# Nanobody mutants against a Bacteriovorax response regulatory domain

The target was a response regulatory domain-containing protein from unclassified Bacteriovorax.

Target sequence: MTGKYKFLLVDDEPDIREIYEIFLSNILGKDFKFHFFLNGEECMKFMQNNCTPEDKVFVITDINMPVMDGFTLLKNLKESFQKVEVALCSAYDTNDYKCKGRDLGAIEFLPKPVDFERVASMIEERISS

Starting nanobody (numbered sequentially, not by an antibody scheme): QVQLQESGGGLVQAGGSLRLSCKASGILVSRAIMTWYRQAPGKERELVALINESGRTVTVDSVKGRFTISRDNVQNTVYLEMNNLKPEDTAVYYCNALNQVPKASYWGQGTQVTVSS

Here is the predicted structure of the unmutated complex.
């Protein structure tokens, strides 16, 4: 609760959910929990219903998703939850995407294929702090 | 066109060994997360083992030390070495290939493994 991070993963590929679960539990332990969403809209609904602006939340989201893409999600999150930390994932590592993400307030831009060890390291830093 | 063809299943006595193969075409196993799943009758499909693009592997606790996933990039094939088989390992085993770029998931048709007591 106080100081405890919530970890949110957003990717429109449902088969990646269990892969995240297995990799992250293997590295971080069986008790590690995260929330998984298939699009940005479901992620925003979760935030609006379960979080306050003071909550520590780390979101890792794909950019190219139907319903609500990662840039729109990032923008909406930062408007309502200014302290939320968002990392963006993309197959397209262009300067335009990196600049747009940074200007909207992303803390990290992760190239695909996602390095699950890197994701686990980012999570571990936040659990430990 | 992407195809995954599992083979190597069959009937084996408890304590025995099998090696499953998943030969891929239309996709490179070295550029996908390759995963073995299994589904026992009346149960949900569960992940058993995976190997990612960099060659890192994970196996679930129930088969740790008994099952080993590996791949051969030249043959474009992923293997599941299953040792000390138990009746609880009886299931249809499926190969999955998950590309992250472009984003896509592909499934094989499955191969039956039956472990008799």
């Amino acid at each position: 609760m106080t100081g405890k991070y919530k970890f949110l993963l957003v990717d429109d590929e449902p088969d990646i959910r269990e892969i995240y679960e297995i990799f992250l539990s293997n590295i971080l332990g069986k008790d590690f929990k995260f929330h998984f969403f298939l699009n940005g809209e479901e992620c925003m609904k979760f935030m609006q219903n379960n979080c306050t602006p003071e909550d520590k939340v780390f979101v890792i989201t794909d950019i190219n998703m139907p319903v609500m893409d990662g840039f729109t999600l990032l923008k909406n999150l930062k408007e309502s939850f200014q302290k939320v930390e968002v990392a963006l994932c993309s197959a397209y590592d262009t300067n335009d995407y990196k600049c747009k993400g940074r200007d909207l307030g992303a803390i990290e831009f992760l190239p695909k294929p996602v390095d699950f060890e890197r994701v686990a390291s980012m999570i571990e830093e936040r659990i430990s702090s | 066109q992407v195809q995954l063809q599992e083979s190597g299943g069959g009937l084996v006595q408890a304590g025995g060994s099998l090696r499953l193969s998943c030969k891929a075409s239309g996709i490179l196993v070295s550029r996908a997360i390759m995963t073995w799943y299994r589904q026992a009758p009346g149960k949900e499909r569960e992940l058993v083992a995976l190997i990612n693009e960099s060659g890192r592997t994970v196996t679930v606790d129930s088969v740790k030390g008994r099952f080993t996933i590996s791949r051969d990039n030249v043959q474009n094939t992923v293997y599941l070495e299953m040792n000390n088989l138990k009746p609880e390992d009886t299931a249809v085993y499926y190969c999955n290939a998950l590309n992250q770029v472009p984003k896509a998931s592909y499934w094989g048709q499955g191969t039956q493994v039956t472990v008799s007591s």

All structures and effects below are computed predictions, and real binding may differ.

## L50I + E53I + L98N + K103R

L50I + E53I + L98N + K103R gave a poorer predicted binder than the starting design, which remained the template (the best design so far). In CDR3, L98 had packed on target D15, I16 and I19, whereas the polar N98 only grazed target E13 and I16. K103 had formed salt bridges to target D11, D12 and D62, and R103 missed D11. In CDR2, I50 added target I22 to its contacts and I53 stayed on target P113. Hydrogen bonds to target D15 and E18 disappeared elsewhere. The CDR3 losses were a plausible cause, although no mutation was isolated.

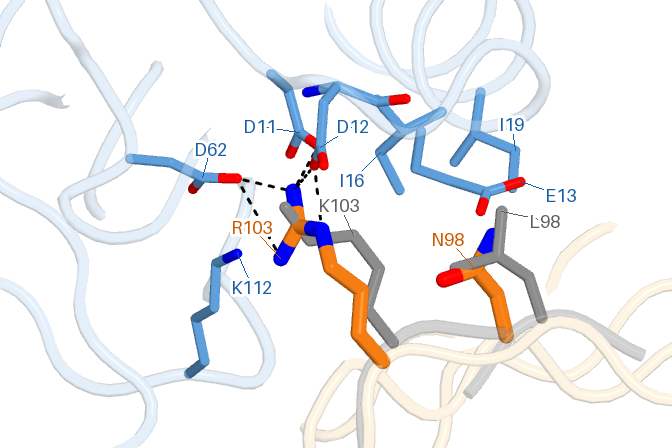
K103R and L98N near target D11, D12, I16 and D62, with old side chains in gray, new ones in orange and target residues in blue. Here and below, any dashes link polar atoms that lie close in one sampled model; the description keeps to bonds found in a majority of the models.

## N52Y + Q100Y + V101Q + K103Y

The modelled interaction became much weaker with N52Y + Q100Y + V101Q + K103Y, and the mutant could not be placed reliably. In the template, N52 touched target F23, Q100 hydrogen-bonded to the backbone of target V114, and V101 lay against target A91 and K112. Tyrosine at 103 removed the charge that paired with three target aspartates, which may have mattered alongside the added bulk.

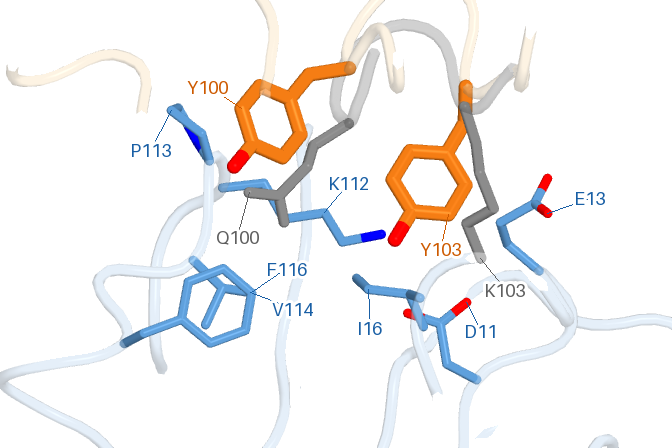
K103Y and Q100Y overlaid on the template's pose, with target D11, K112, P113 and V114.

## S105L

S105L underperformed in silico. The CDR3 serine had hydrogen-bonded to target D15, which leucine cannot do with its side chain, and L105 merely brushed target E13 and D15. Binder L98 also lost contact with target D15 and I19. This acidic surface appeared to suit a polar partner.

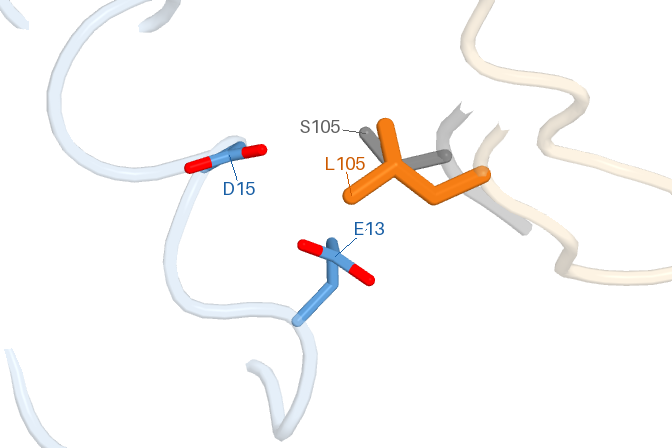
S105L beside target E13 and D15.

## A104G

A104G came out ahead in the prediction and became the template. Both alanine and glycine made only marginal contact with target E13, so the contacts did not explain the gain. Glycine permits backbone angles that other residues disfavor, and it may have eased the CDR3 loop between binder K103 and S105.

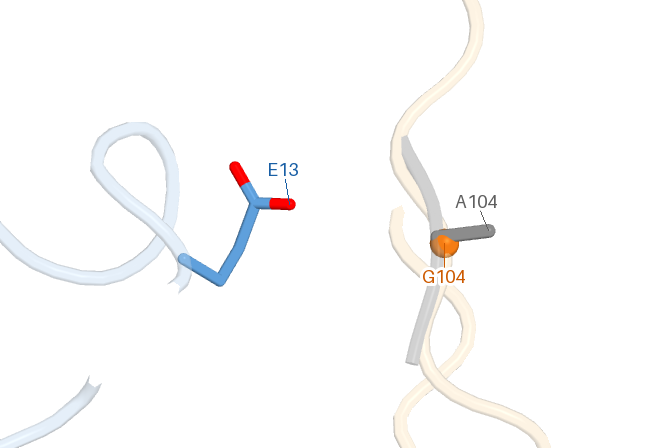
A104G beside target E13.

## V58L

V58L ranked far lower than the template. Leucine at this CDR2 position met the same target helix residues as valine: I22, F23 and N26. However, binder N52 and R56 lost their packing on target F23, and binder I33 lost target F116. With these particular neighbors, the longer side chain may have disturbed the surrounding fit.

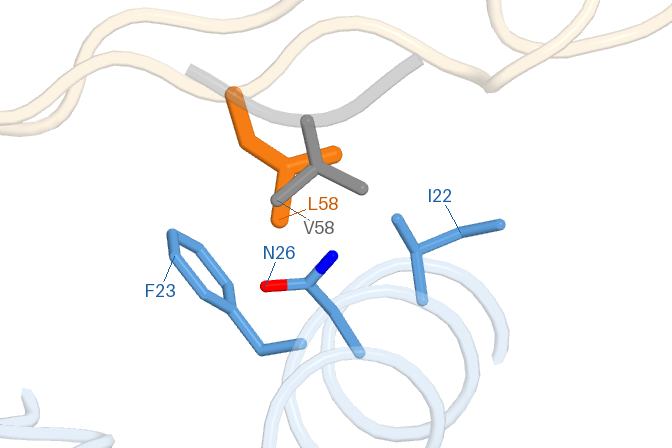
V58L against target I22, F23 and N26.

## V58W + L98N + V101M + S105I

V58W + L98N + V101M + S105I fell far behind in the prediction and yielded no dependable pose. The mutant put a large ring where V58 had met target I22, F23 and N26, and lengthened the side chain facing target A91 and K112. It also removed the leucine covering target I16 and I19 and the hydroxyl bonded to target D15. Any of these changes could have contributed.

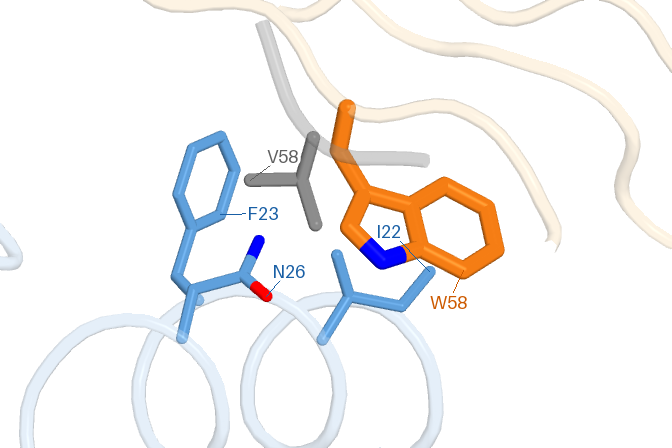
V58W with target I22, F23 and N26.

## S105N

S105N left the modelled interaction essentially unchanged, and the template was retained. Asparagine preserved the hydrogen bond to target D15 and added one to target E13. Meanwhile, binder K103 lost its salt bridge to target D11, and binder L98 lost target D15 and I19, so gains and losses may have cancelled. The contrast with S105L suggested that hydrogen bonding was useful here.

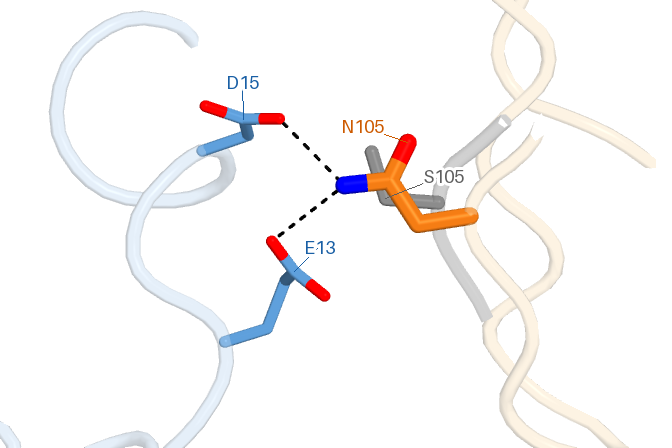
S105N beside target E13 and D15.

## L98F

L98F was a poorer predicted binder. Phenylalanine rested on target E13, D15, I16 and I19, just as leucine had, and binder L50 gained contact with target I22. The contacts offered no clear explanation, although a rigid ring may have fitted the start of this helix less well than a branched aliphatic chain.

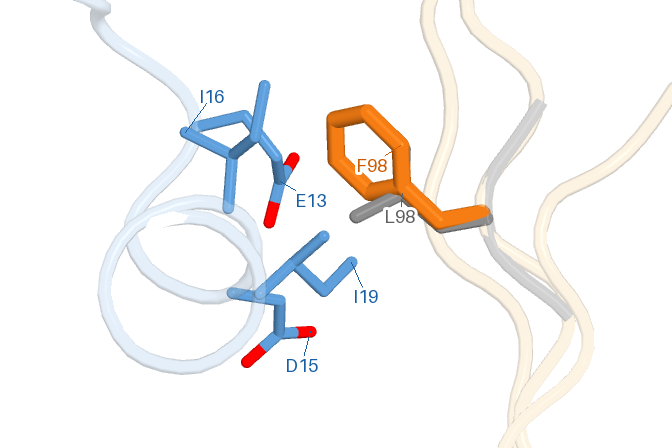
L98F against target E13, D15, I16 and I19.

## R56W + N96K + V101Y + S105Y

With R56W + N96K + V101Y + S105Y, the mutant ranked far lower and its position on the target was uncertain. R56, in CDR2, had packed on target F23 and I27, hydrogen-bonded to target N26 and formed a salt bridge with target E117. N96 had been only loosely near target D15. Aromatic rings in place of the compact V101 and S105 may have crowded CDR3, but the effects could not be separated.

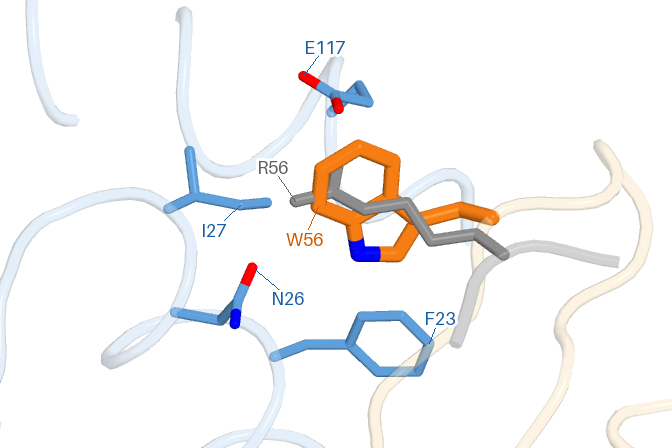
R56W with target F23, N26, I27 and E117.

## N99R

N99R outperformed the template in silico and replaced it. Neither residue at this CDR3 position held a stable contact with the target, and the only addition was binder V60 packing on target I22. The contacts therefore left the gain largely unexplained. Long-range attraction to the acidic target surface, or an effect on loop shape, was possible.

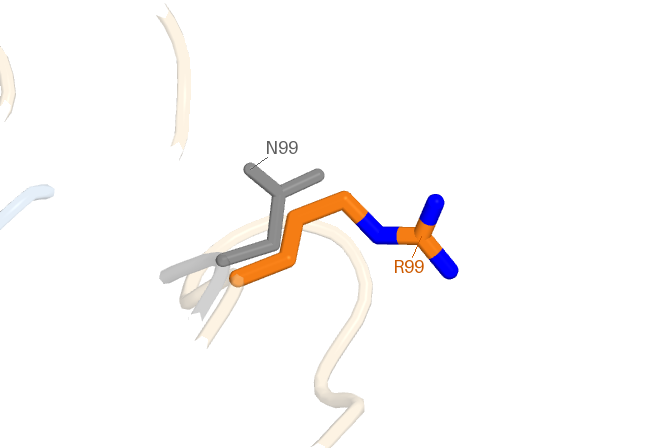
N99R, with no target residue close enough to be drawn.

## L50N

L50N weakened the modelled interaction. L50 had spanned target I19, I22 and F23, a hydrophobic face of the helix, whereas asparagine reached only F23. Binder V60 lost target I22, and binder L98 lost target I19. A polar amide probably covered this patch poorly.

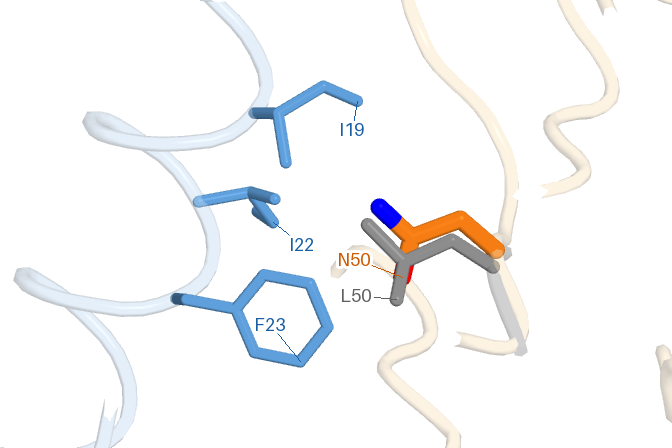
L50N facing target I19, I22 and F23.

## G104T

G104T was a much poorer predicted binder. Threonine lost glycine's slight contact with target E13, while binder K103 gained packing on that residue. Such small shifts did not account for the size of the drop. The order of glycine, alanine and then the β-branched threonine was consistent with a need for backbone freedom or minimal bulk.

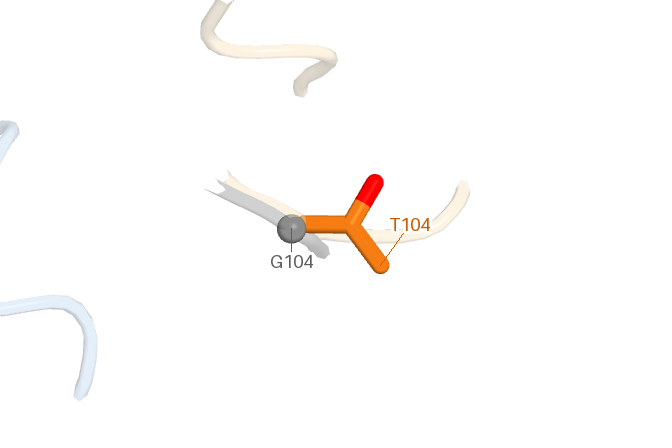
G104T, with no target residue near enough to be shown.

## N52D + R56I + V58L + T59A

N52D + R56I + V58L + T59A strengthened the modelled interaction, and this CDR2 mutant became the template. D52 and I56 both kept contact with target F23, although the salt bridge from R56 to target E117 was gone. L58 covered target I22, F23 and N26, and A59 lightly touched I22. Binder V60 lost target I22, and binder L98 lost target I19.

V58L alone had ranked far lower in an earlier template, so its effect appeared to depend on context. The new neighbors may have accommodated leucine around target F23, but no single mutation could be credited.

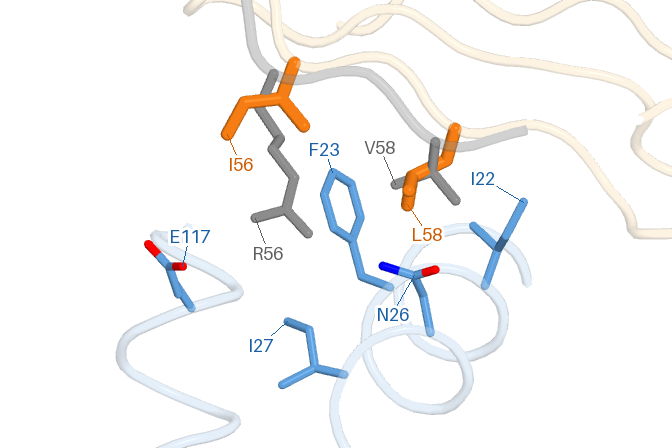
V58L and R56I with target I22, F23, N26 and E117.

## L58A + A59T + V101I + G104A

L58A + A59T + V101I + G104A underperformed by a wide margin in silico. A58 still met target I22 and F23 but no longer reached N26, and T59 only skimmed that helix. I101 kept valine's contacts with target A91 and K112. A104 had no persistent target contact, binder L98 lost target D15 and I16, and binder S105 no longer packed on D15. Undoing the favorable glycine probably contributed, perhaps together with the smaller side chain at 58.

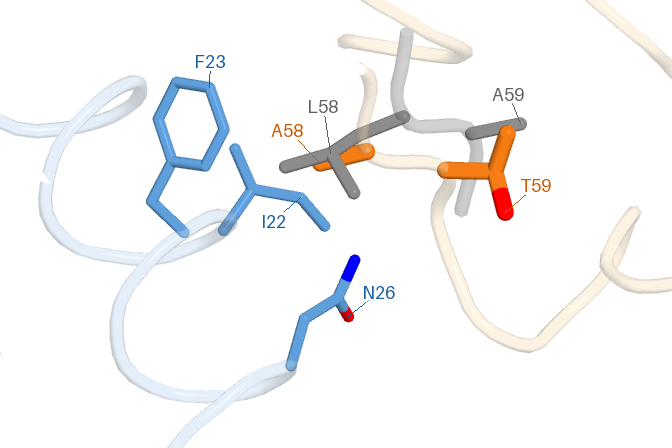
L58A and A59T beside target I22, F23 and N26.

## D52I + E53G + L98E + V101L

D52I + E53G + L98E + V101L ranked far below the template, with no trustworthy pose. D52 had touched target F23, and glycine removed the side chain that had rested on target P113. L98E introduced a negative charge where leucine had contacted target E13, D15 and I16. Repulsion from the two acidic residues was plausible but was not isolated from the other changes.

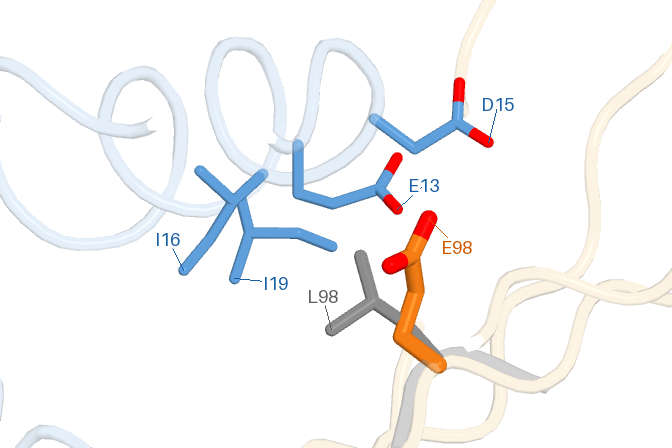
L98E overlaid on the template's pose, with target E13, D15, I16 and I19.

## I33M + T35S + L58F + V101P

The prediction put I33M + T35S + L58F + V101P far behind, and no binding arrangement was well supported. In CDR1, I33 had bridged target I19 and F116, while T35 lay at the margin of I19. Phenylalanine added bulk opposite target I22 and F23, and proline may have distorted CDR3 near target A91 and K112. The cause remained unresolved.

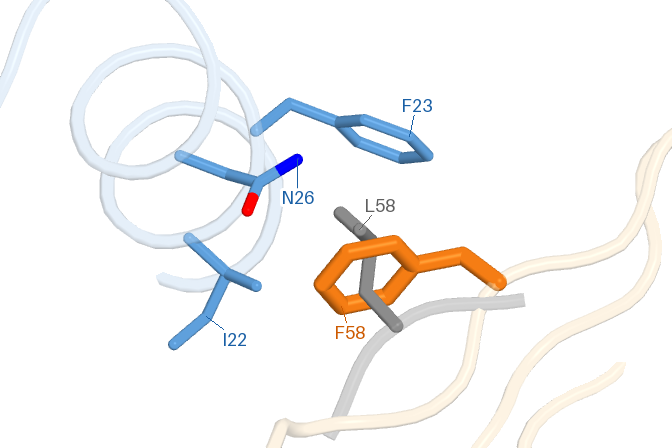
L58F with target I22, F23 and N26.

## Final design and target preferences

The best design carried N52D + R56I + V58L + T59A + N99R + A104G. It ranked far higher than the starting nanobody, and its interface was predicted with confidence.

Final sequence: QVQLQESGGGLVQAGGSLRLSCKASGILVSRAIMTWYRQAPGKERELVALIDESGITLAVDSVKGRFTISRDNVQNTVYLEMNNLKPEDTAVYYCNALRQVPKGSYWGQGTQVTVSS

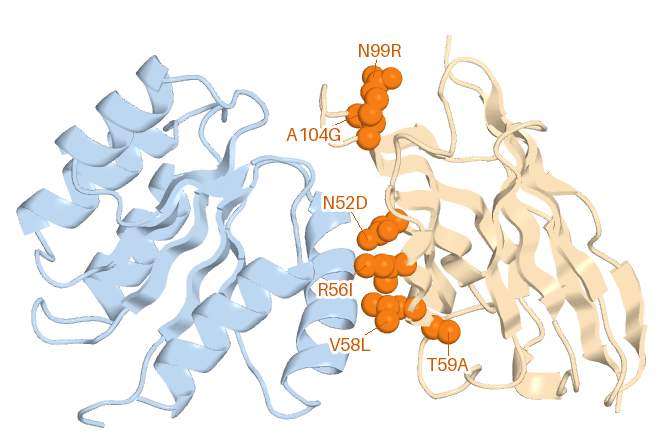
The final complex, with the target in pale blue, the binder in pale orange and side chains that differ from the start as orange spheres.

The predictions favored aliphatic coverage of the target helix bearing I16, I19, I22 and F23, supplied by binder I33, L47, L50, I56, L58 and L98. Leucine was preferred to asparagine at 50 and to phenylalanine at 98. Leucine at 58 was favored only in a template that also carried D52, I56 and A59.

The target's acidic residues were matched by charged or polar partners. Binder K103 paired with target D11, D12 and D62, while binder S105 and W107 hydrogen-bonded to target D15. Asparagine was tolerated at 105. Glycine at 104 and arginine at 99 each helped despite little or no direct contact. Binder Q100 and V101 held the target loops around A91 and K112 to V114, and binder D61 paired with target K30, although none was tested alone.

The predictions argued against a polar amide at 50, leucine at 105, and alanine or especially threonine at 104. Combinations that put aromatic rings at 58 or in CDR3, or an acid at 98, also fared badly, though those results could not be assigned to individual residues.